# Shaping a nanobody against a Photobacterium heat-shock protein

The target is a heat-shock protein from Photobacterium: MKKNKFCILAMLALPLTGCFSNQHLLSESDQYVGEWVLEGGISIPGITKRQPGMIIEEDLGVAGFTGCNLFKGKVNLDDSAVNFTLPIMTHKMCLPEIVEQEQNIMNVLRHATNIEVVNETLVVDSGDRFLIFEKANKHI

The starting nanobody, numbered sequentially rather than by an antibody scheme: QLQLVESGGGLVQAGGSLRLSCTASGSAAIIGWFRQGPGKEREFVAVIIVRRDILYYVDSVKGRFTISRDNAKNTLYLQMNSLKSEDTAVYYCAAGETLITETDYWGKGTRVTVSS

Here is the predicted structure of the unmutated complex.
């Protein structure tokens, strides 16, 4: 027998193998990356055409709009577990129905127990409530 | 006013099956099943997102429960297989536009008891 371990070790120039592991992590989260528009969301008439929703970035940074306030943070995706940490939020006052929407959005995101993409639809649920988002590149 | 009427609840042994039915008087953007077990908060079980034709299940029932519709009869079904004692609950049919809340449409519920 001969052990060709040395040539395999050279191919295993482990720093490159480390890069492969990072590519694997990006592949697992790629389905969540993008701009997501809240289905049935309400905006402030005459002030903004921006729809409520969020952007999930490749580094899993999150930036979003409730219809009233902007929010920012990160999402952690471990083994189908989900955890939104959204510490940054603007503080505008809005009409009651838009404030209610904001509270529902933030409550579901901050208490999220699952996240799933089905047919370019993002579902985030907190057990008793859920939010449904559509991918934004399907503009009208 | 959307009316929802559930049926099909009952007593069943663990490992058994039941099929719940919900007849709706109209249509909604989201329709599905919720449940509330003894001493627990209400949780969703399975929903149909009608516009997208997406079926969405809570993890604890995936592979065991199947939600379906008969559009001709305006009837929603929940086929429950491999039932466990933790499936014991009152099952509610519910419907709404974006979120199903206490202000949306709800049936009166049908009780499912799974004995060990």

Every structure and every effect on binding described here comes from computation, not experiment.

## Binder positions 49 and 103

Q: Should I prioritize I49→Y when choosing which binders to make?

A: No, predicted binding falls. The binder's I49 rests against target I132, and with tyrosine there the complex cannot be modelled reliably. The ring may be too bulky for this nonpolar contact. The starting design remains the incumbent, the best so far and the basis for the next round.

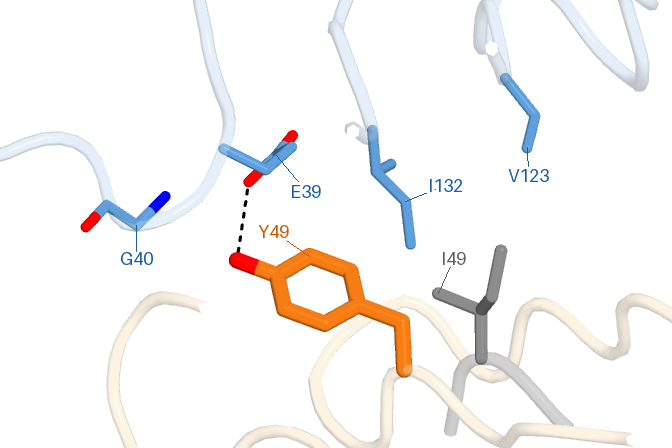
I49→Y near target E39, V123 and I132, with the old side chain gray, the new one orange and target residues blue. Each close-up shows one of several predicted models, with close polar atoms joined by dashes; a bond that most other predictions lack is treated as absent in the text.

Q: Suppose T103→M were present. Would the nanobody become a poorer binder?

A: No, it is predicted to be a better one. The binder's T103 has no consistent partner, whereas methionine just grazes target F130. Elsewhere, binder R52 now meets target E39, and binder E102 meets target R129. A longer nonpolar side chain plausibly suits the aromatic ring, though the touch is so light that the other contacts may matter as much. M103 joins the incumbent.

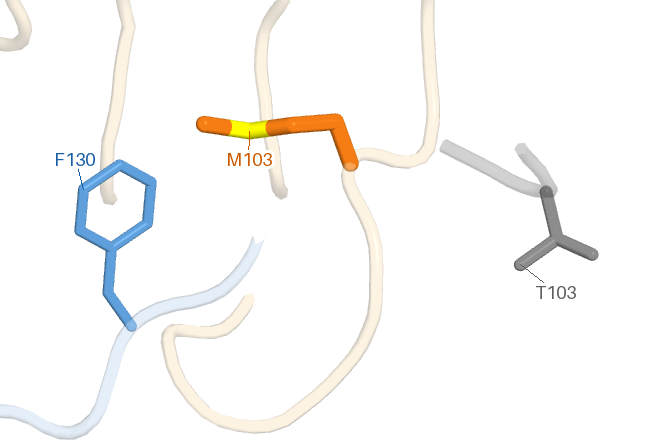
T103→M beside target F130, with the old binder laid onto the new pose.

Q: How would you rate I49→N as a change to the binder?

A: Very harmful, according to the prediction. Asparagine is about the size of the isoleucine that touches target I132, yet no dependable binding arrangement emerges. Its amide prefers water or hydrogen-bond partners, so polarity is the likely problem.

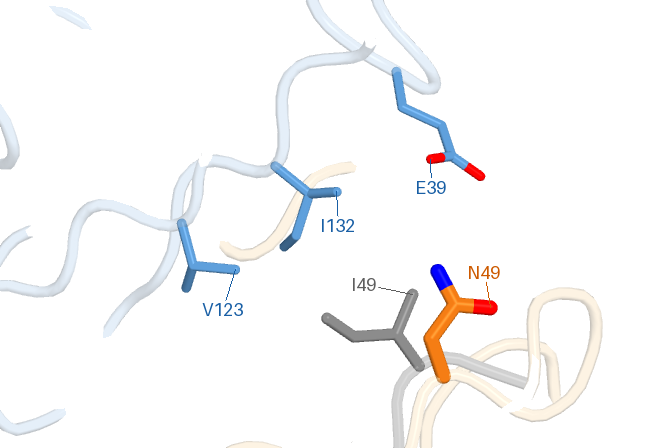
I49→N near target E39, V123 and I132, with the variant laid onto the earlier design's pose.

## The binder's CDR3 loop

Q: Can you tell me what I100→E does to affinity for the target?

A: It leaves predicted affinity about the same. The binder's I100 lies against target L38 and Q101. Glutamate instead touches target N104 and forms a backbone-to-backbone hydrogen bond with target F130, while binder F34 loses its contact with that residue. The gains and losses may cancel, and the incumbent keeps I100.

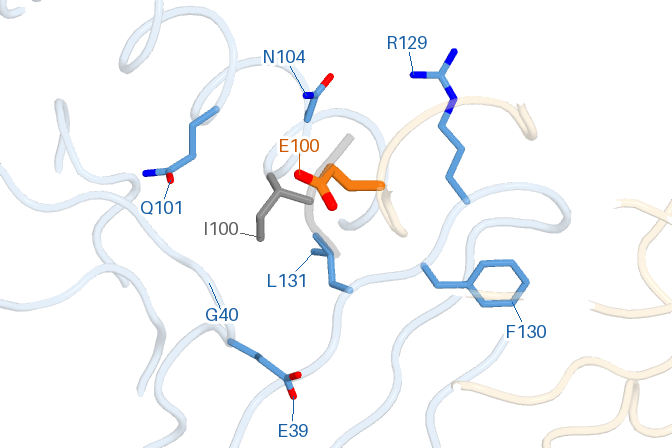
I100→E among target residues including Q101, N104 and F130.

Q: How would binding shift if the binder took on L99→A?

A: It is predicted to weaken sharply. In the incumbent, L99 leans on target E39 and I132, and with alanine the binder's placement becomes uncertain. A lone methyl group probably cannot fill the space that leucine occupies.

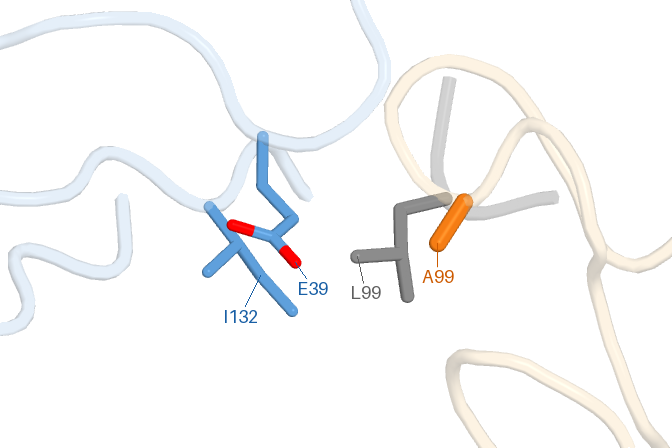
L99→A beside target E39 and I132.

Q: What happens to binding when the binder carries E102→D?

A: Modelled binding improves. Both acids form a salt bridge with target R129, although the shorter aspartate gives up glutamate's additional packing there, and binder R52 loses its touch on target E39. These contacts do not explain the gain. D102 is carried forward.

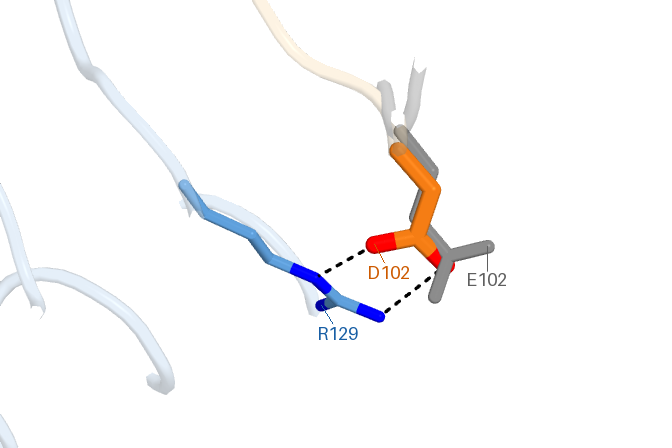
E102→D beside target R129.

## Around target E39, F130 and I132

Q: Should I prioritize a binder with both R51→Y and T101→Q?

A: No, expected binding falls steeply. The binder's R51 forms salt bridges with target E39 and E134, while its T101 only brushes target N104. The double variant has no trustworthy bound structure. Losing the positive charge or adding a rigid ring could be responsible, but neither change is tested alone.

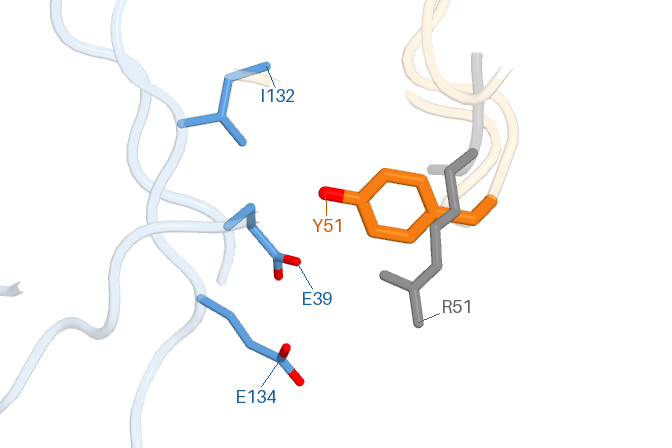
R51→Y near target E39, I132 and E134.

Q: Suppose I30→T were present. Would this be a poorer binder?

A: Yes, a much poorer one in the prediction. The binder's I30 sits against target F130, and the threonine variant cannot be placed with confidence. Threonine keeps the branching but is smaller and carries a hydroxyl, which probably makes it a worse partner for a phenyl ring.

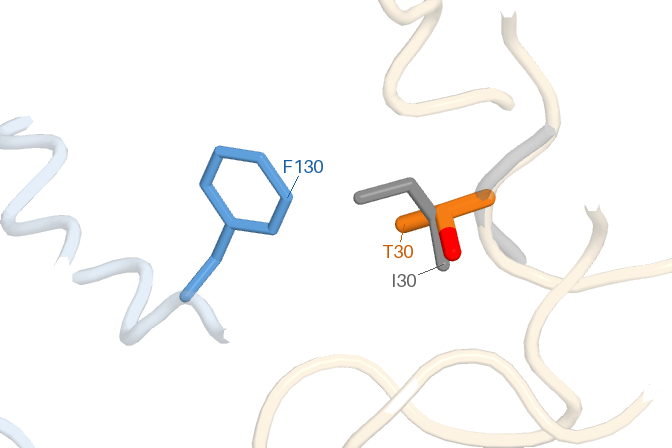
I30→T beside target F130.

Q: How does L99→A rate now that the incumbent carries D102?

A: Again it is predicted to be very harmful. Leucine still contacts target E39 and I132, and trimming it again leaves the complex unresolved. The apparent need for a larger side chain holds with either acid at binder position 102.

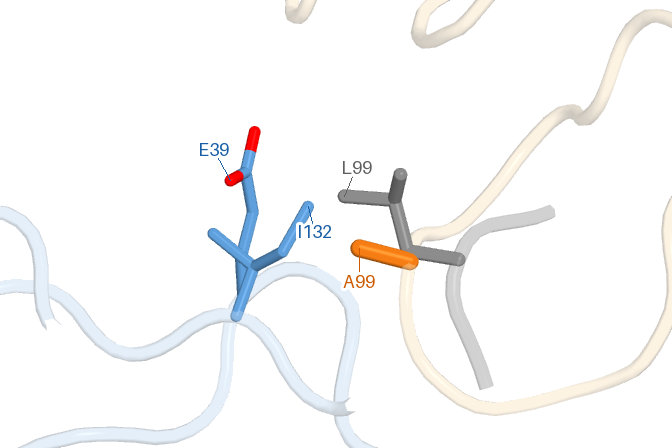
L99→A with target E39 and I132.

Q: What does I49→V do to affinity?

A: It lowers computed affinity. Valine still reaches target I132, but binder D59 now lies near target E116, bringing two negative charges together. That repulsion or the loss of a carbon may account for the drop. With larger, polar and smaller replacements all faring worse, position 49 seems closely fitted to isoleucine, which stays.

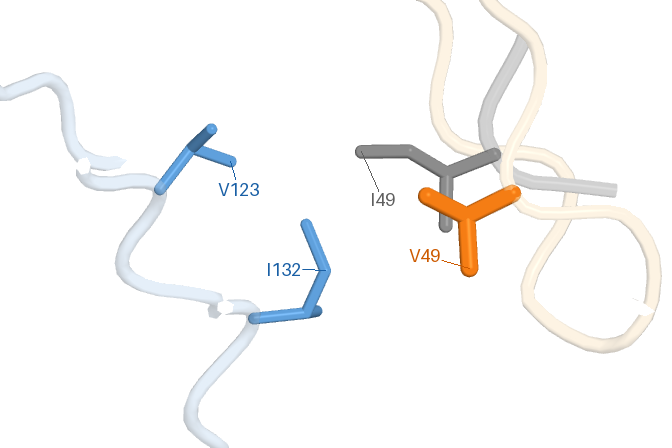
I49→V beside target V123 and I132.

## Binder positions 55, 100 and 102

Q: How would binding shift if the binder took on L55→I and I100→E together?

A: It would be expected to weaken greatly. The binder's L55 has no regular target contact, while its I100 touches target L38 and Q101 and makes a backbone hydrogen bond to target N104. The pair yields no convincing complex. I100→E was roughly neutral earlier, so suspicion falls on L55→I or the combination, but the incumbent has also changed since then.

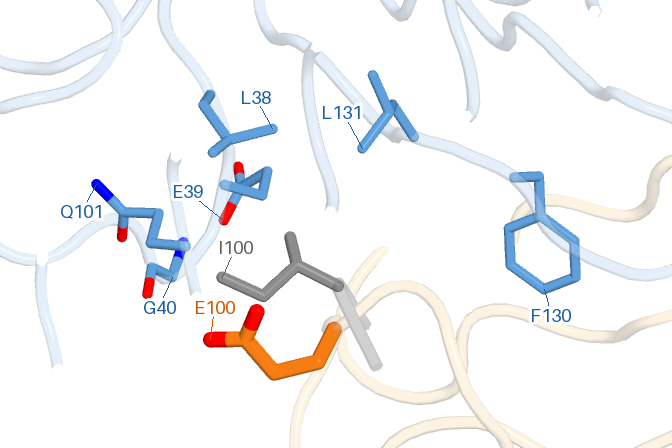
I100→E among target residues including L38, Q101 and F130.

Q: What happens to binding when the binder carries D102→L?

A: Predicted binding stays about level. The salt bridge to target R129 disappears, and leucine lies against that arginine instead. Arginine has a hydrocarbon stem as well as a charged tip, so packing may substitute for charge pairing. The incumbent keeps D102.

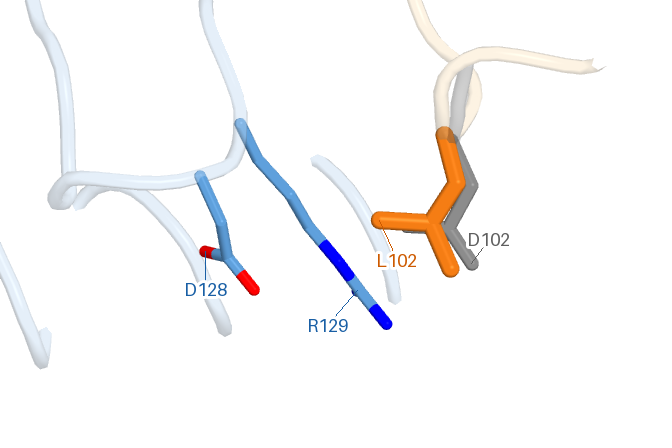
D102→L beside target D128 and R129.

## The target strands from N114 to D125

Q: Should I put I54→Y high on the list of binders to make?

A: No, computed binding drops a long way. The binder's I54 nestles against target V118 and T121, and no reliable fit is found with tyrosine. These small branched residues may accommodate a compact aliphatic partner more easily than a long aromatic one.

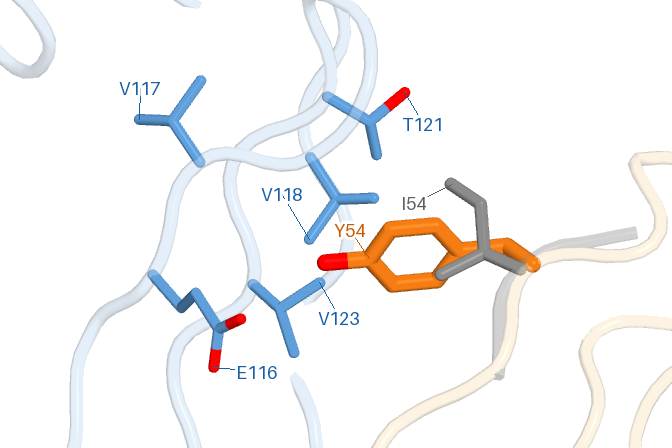
I54→Y near target V118, T121 and V123, with the variant laid onto the earlier design's pose.

Q: Suppose I49→V and Y56→V were both present. Would the binder be poorer?

A: Yes, far poorer by prediction. Binder I49 touches target I132, while binder Y56 hydrogen-bonds to target N114 and D125 and lies across E116, V123, D125 and F130. With both valines, the binding mode is in doubt. I49→V alone was less damaging, which suggests that removing the tyrosine adds substantially to the loss.

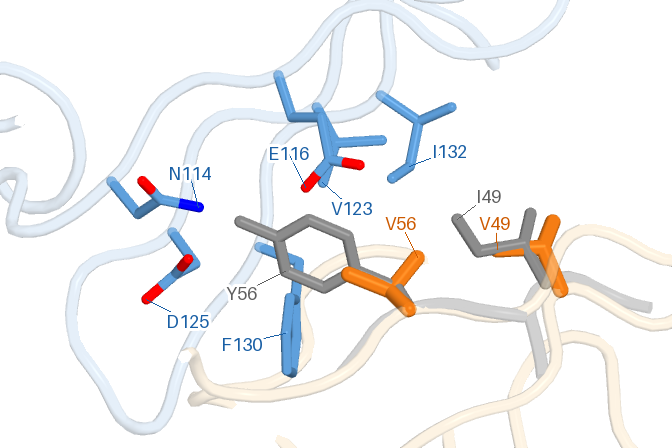
Y56→V and I49→V near target N114, V123, D125 and I132, with the variant laid onto the earlier design's pose.

Q: How would you rate Y56→F?

A: Very harmful to predicted binding. Phenylalanine keeps the ring but lacks the hydroxyl that can hydrogen-bond to target N114 and D125, and the variant finds no credible position on the target. Since only the hydroxyl differs, those bonds appear central to the interface. Y56 stays.

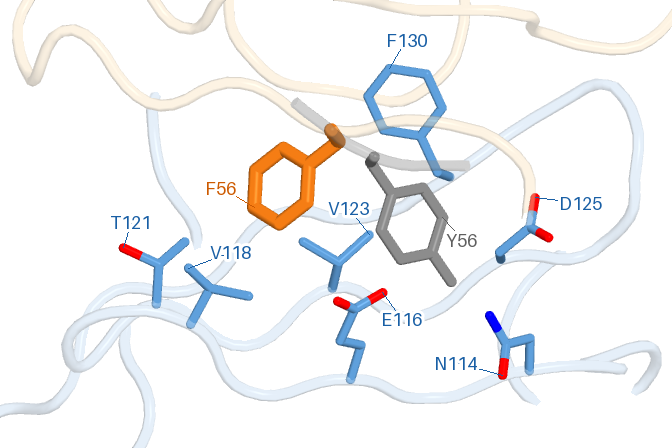
Y56→F among target residues including N114, E116, V123 and D125.

## Target R129, F130 and the acidic patch

Q: Can you tell me what I100→G does to affinity?

A: It raises predicted affinity greatly. Isoleucine's contacts with target L38, Q101 and N104 give way to a hydrogen bond between the backbones of glycine and target F130, and binder M103 settles against F130 too. There are apparent costs: binder F34 leaves target F130, binder F44 loses its backbone bond to target G127, and binder D102 approaches the like-charged target D128.

Glutamate at position 100 made the same bond to F130 without a gain, so that bond alone is unlikely to be the explanation. Glycine's small size and flexibility may let the whole loop sit better. G100 enters the incumbent.

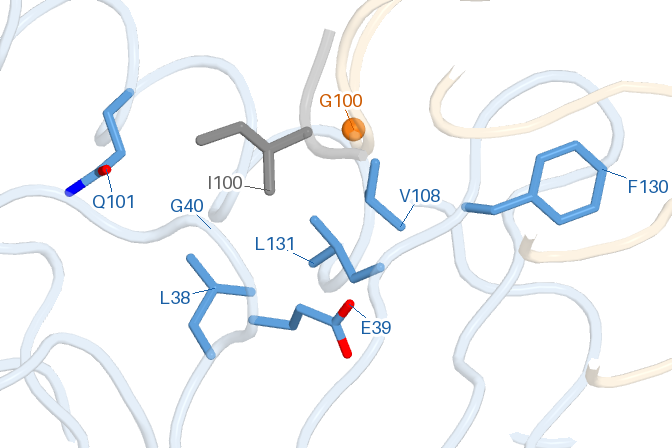
I100→G among target residues including L38, Q101, F130 and L131.

Q: How would binding shift with R51→S and D102→Q together?

A: It is predicted to strengthen. Binder position 51 trades salt bridges with target E39 and E134 for a hydrogen bond to E39. Glutamine at 102 rests against target R129 without a salt bridge and removes the negative charge near target D128. Binder I49 and I54 also both gain contact with target V123. Less repulsion and closer packing may each help, but neither change can be credited separately. Both are carried forward.

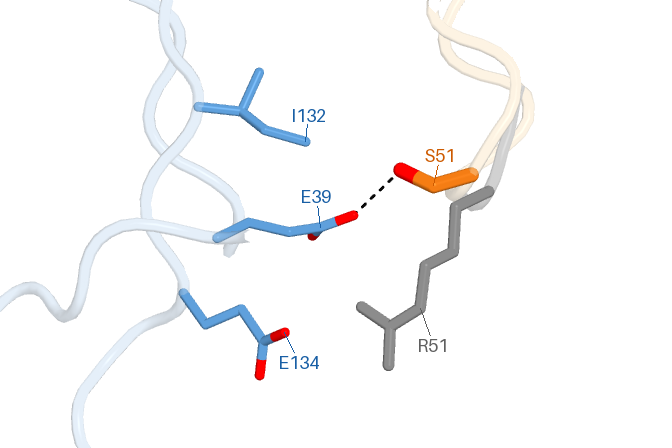
R51→S near target E39, I132 and E134.

Q: What happens to binding when the binder carries I30→Y?

A: Modelled binding deteriorates severely. Tyrosine touches target F130 just as isoleucine does, but binder F44 loses target D125 and G127, binder I54 loses target V123, and binder D59 nears the like-charged target E116. The larger ring may keep its own contact while pushing the rest of the binder out of place. The incumbent retains I30.

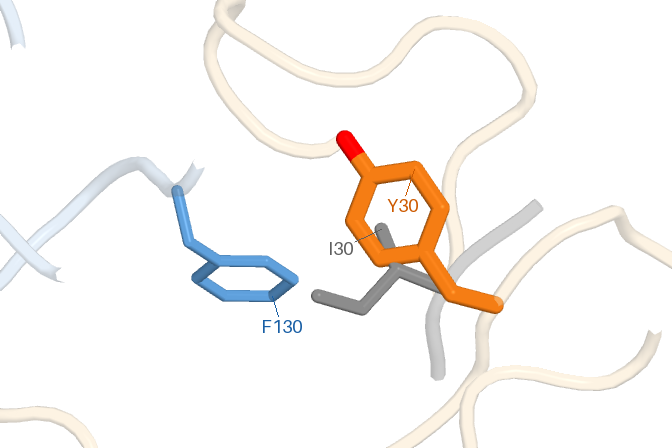
I30→Y beside target F130.

## The whole interface

The best design carries R51→S, I100→G, E102→Q (by way of aspartate) and T103→M. Its interface is modelled with confidence, and it is predicted to bind far better than the start.

Its sequence is: QLQLVESGGGLVQAGGSLRLSCTASGSAAIIGWFRQGPGKEREFVAVIIVSRDILYYVDSVKGRFTISRDNAKNTLYLQMNSLKSEDTAVYYCAAGETLGTQMDYWGKGTRVTVSS

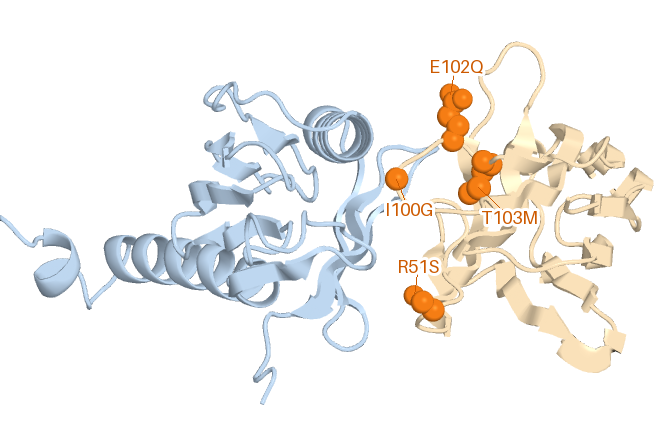
The final complex, with the target pale blue, the binder pale orange and the side chains that differ from the start as orange spheres.

The predictions favor a binder that surrounds target F130 with nonpolar side chains, here I30, F44, V47 and M103, along with the ring of Y56. They also favor closely sized aliphatic residues on the target's strands: binder I49 against V123 and I132, binder I54 against V118, T121 and V123, and binder L99 against I132. Binder position 56 does best as tyrosine, hydrogen-bonded to target N114 and D125, and position 100 as glycine, with its backbone paired to target F130.

Charge appears more negotiable. The final binder's R52 pairs with target E39 and E134, and its K62 with target E116, though neither position was varied. Alongside them, the neutral polar pair S51 and Q102 is preferred to arginine and aspartate.

The predictions argue against tyrosine at binder positions 30, 49 and 54, small polar residues at 30 and 49, shorter side chains at 49 and 99, and loss of the hydroxyl at 56.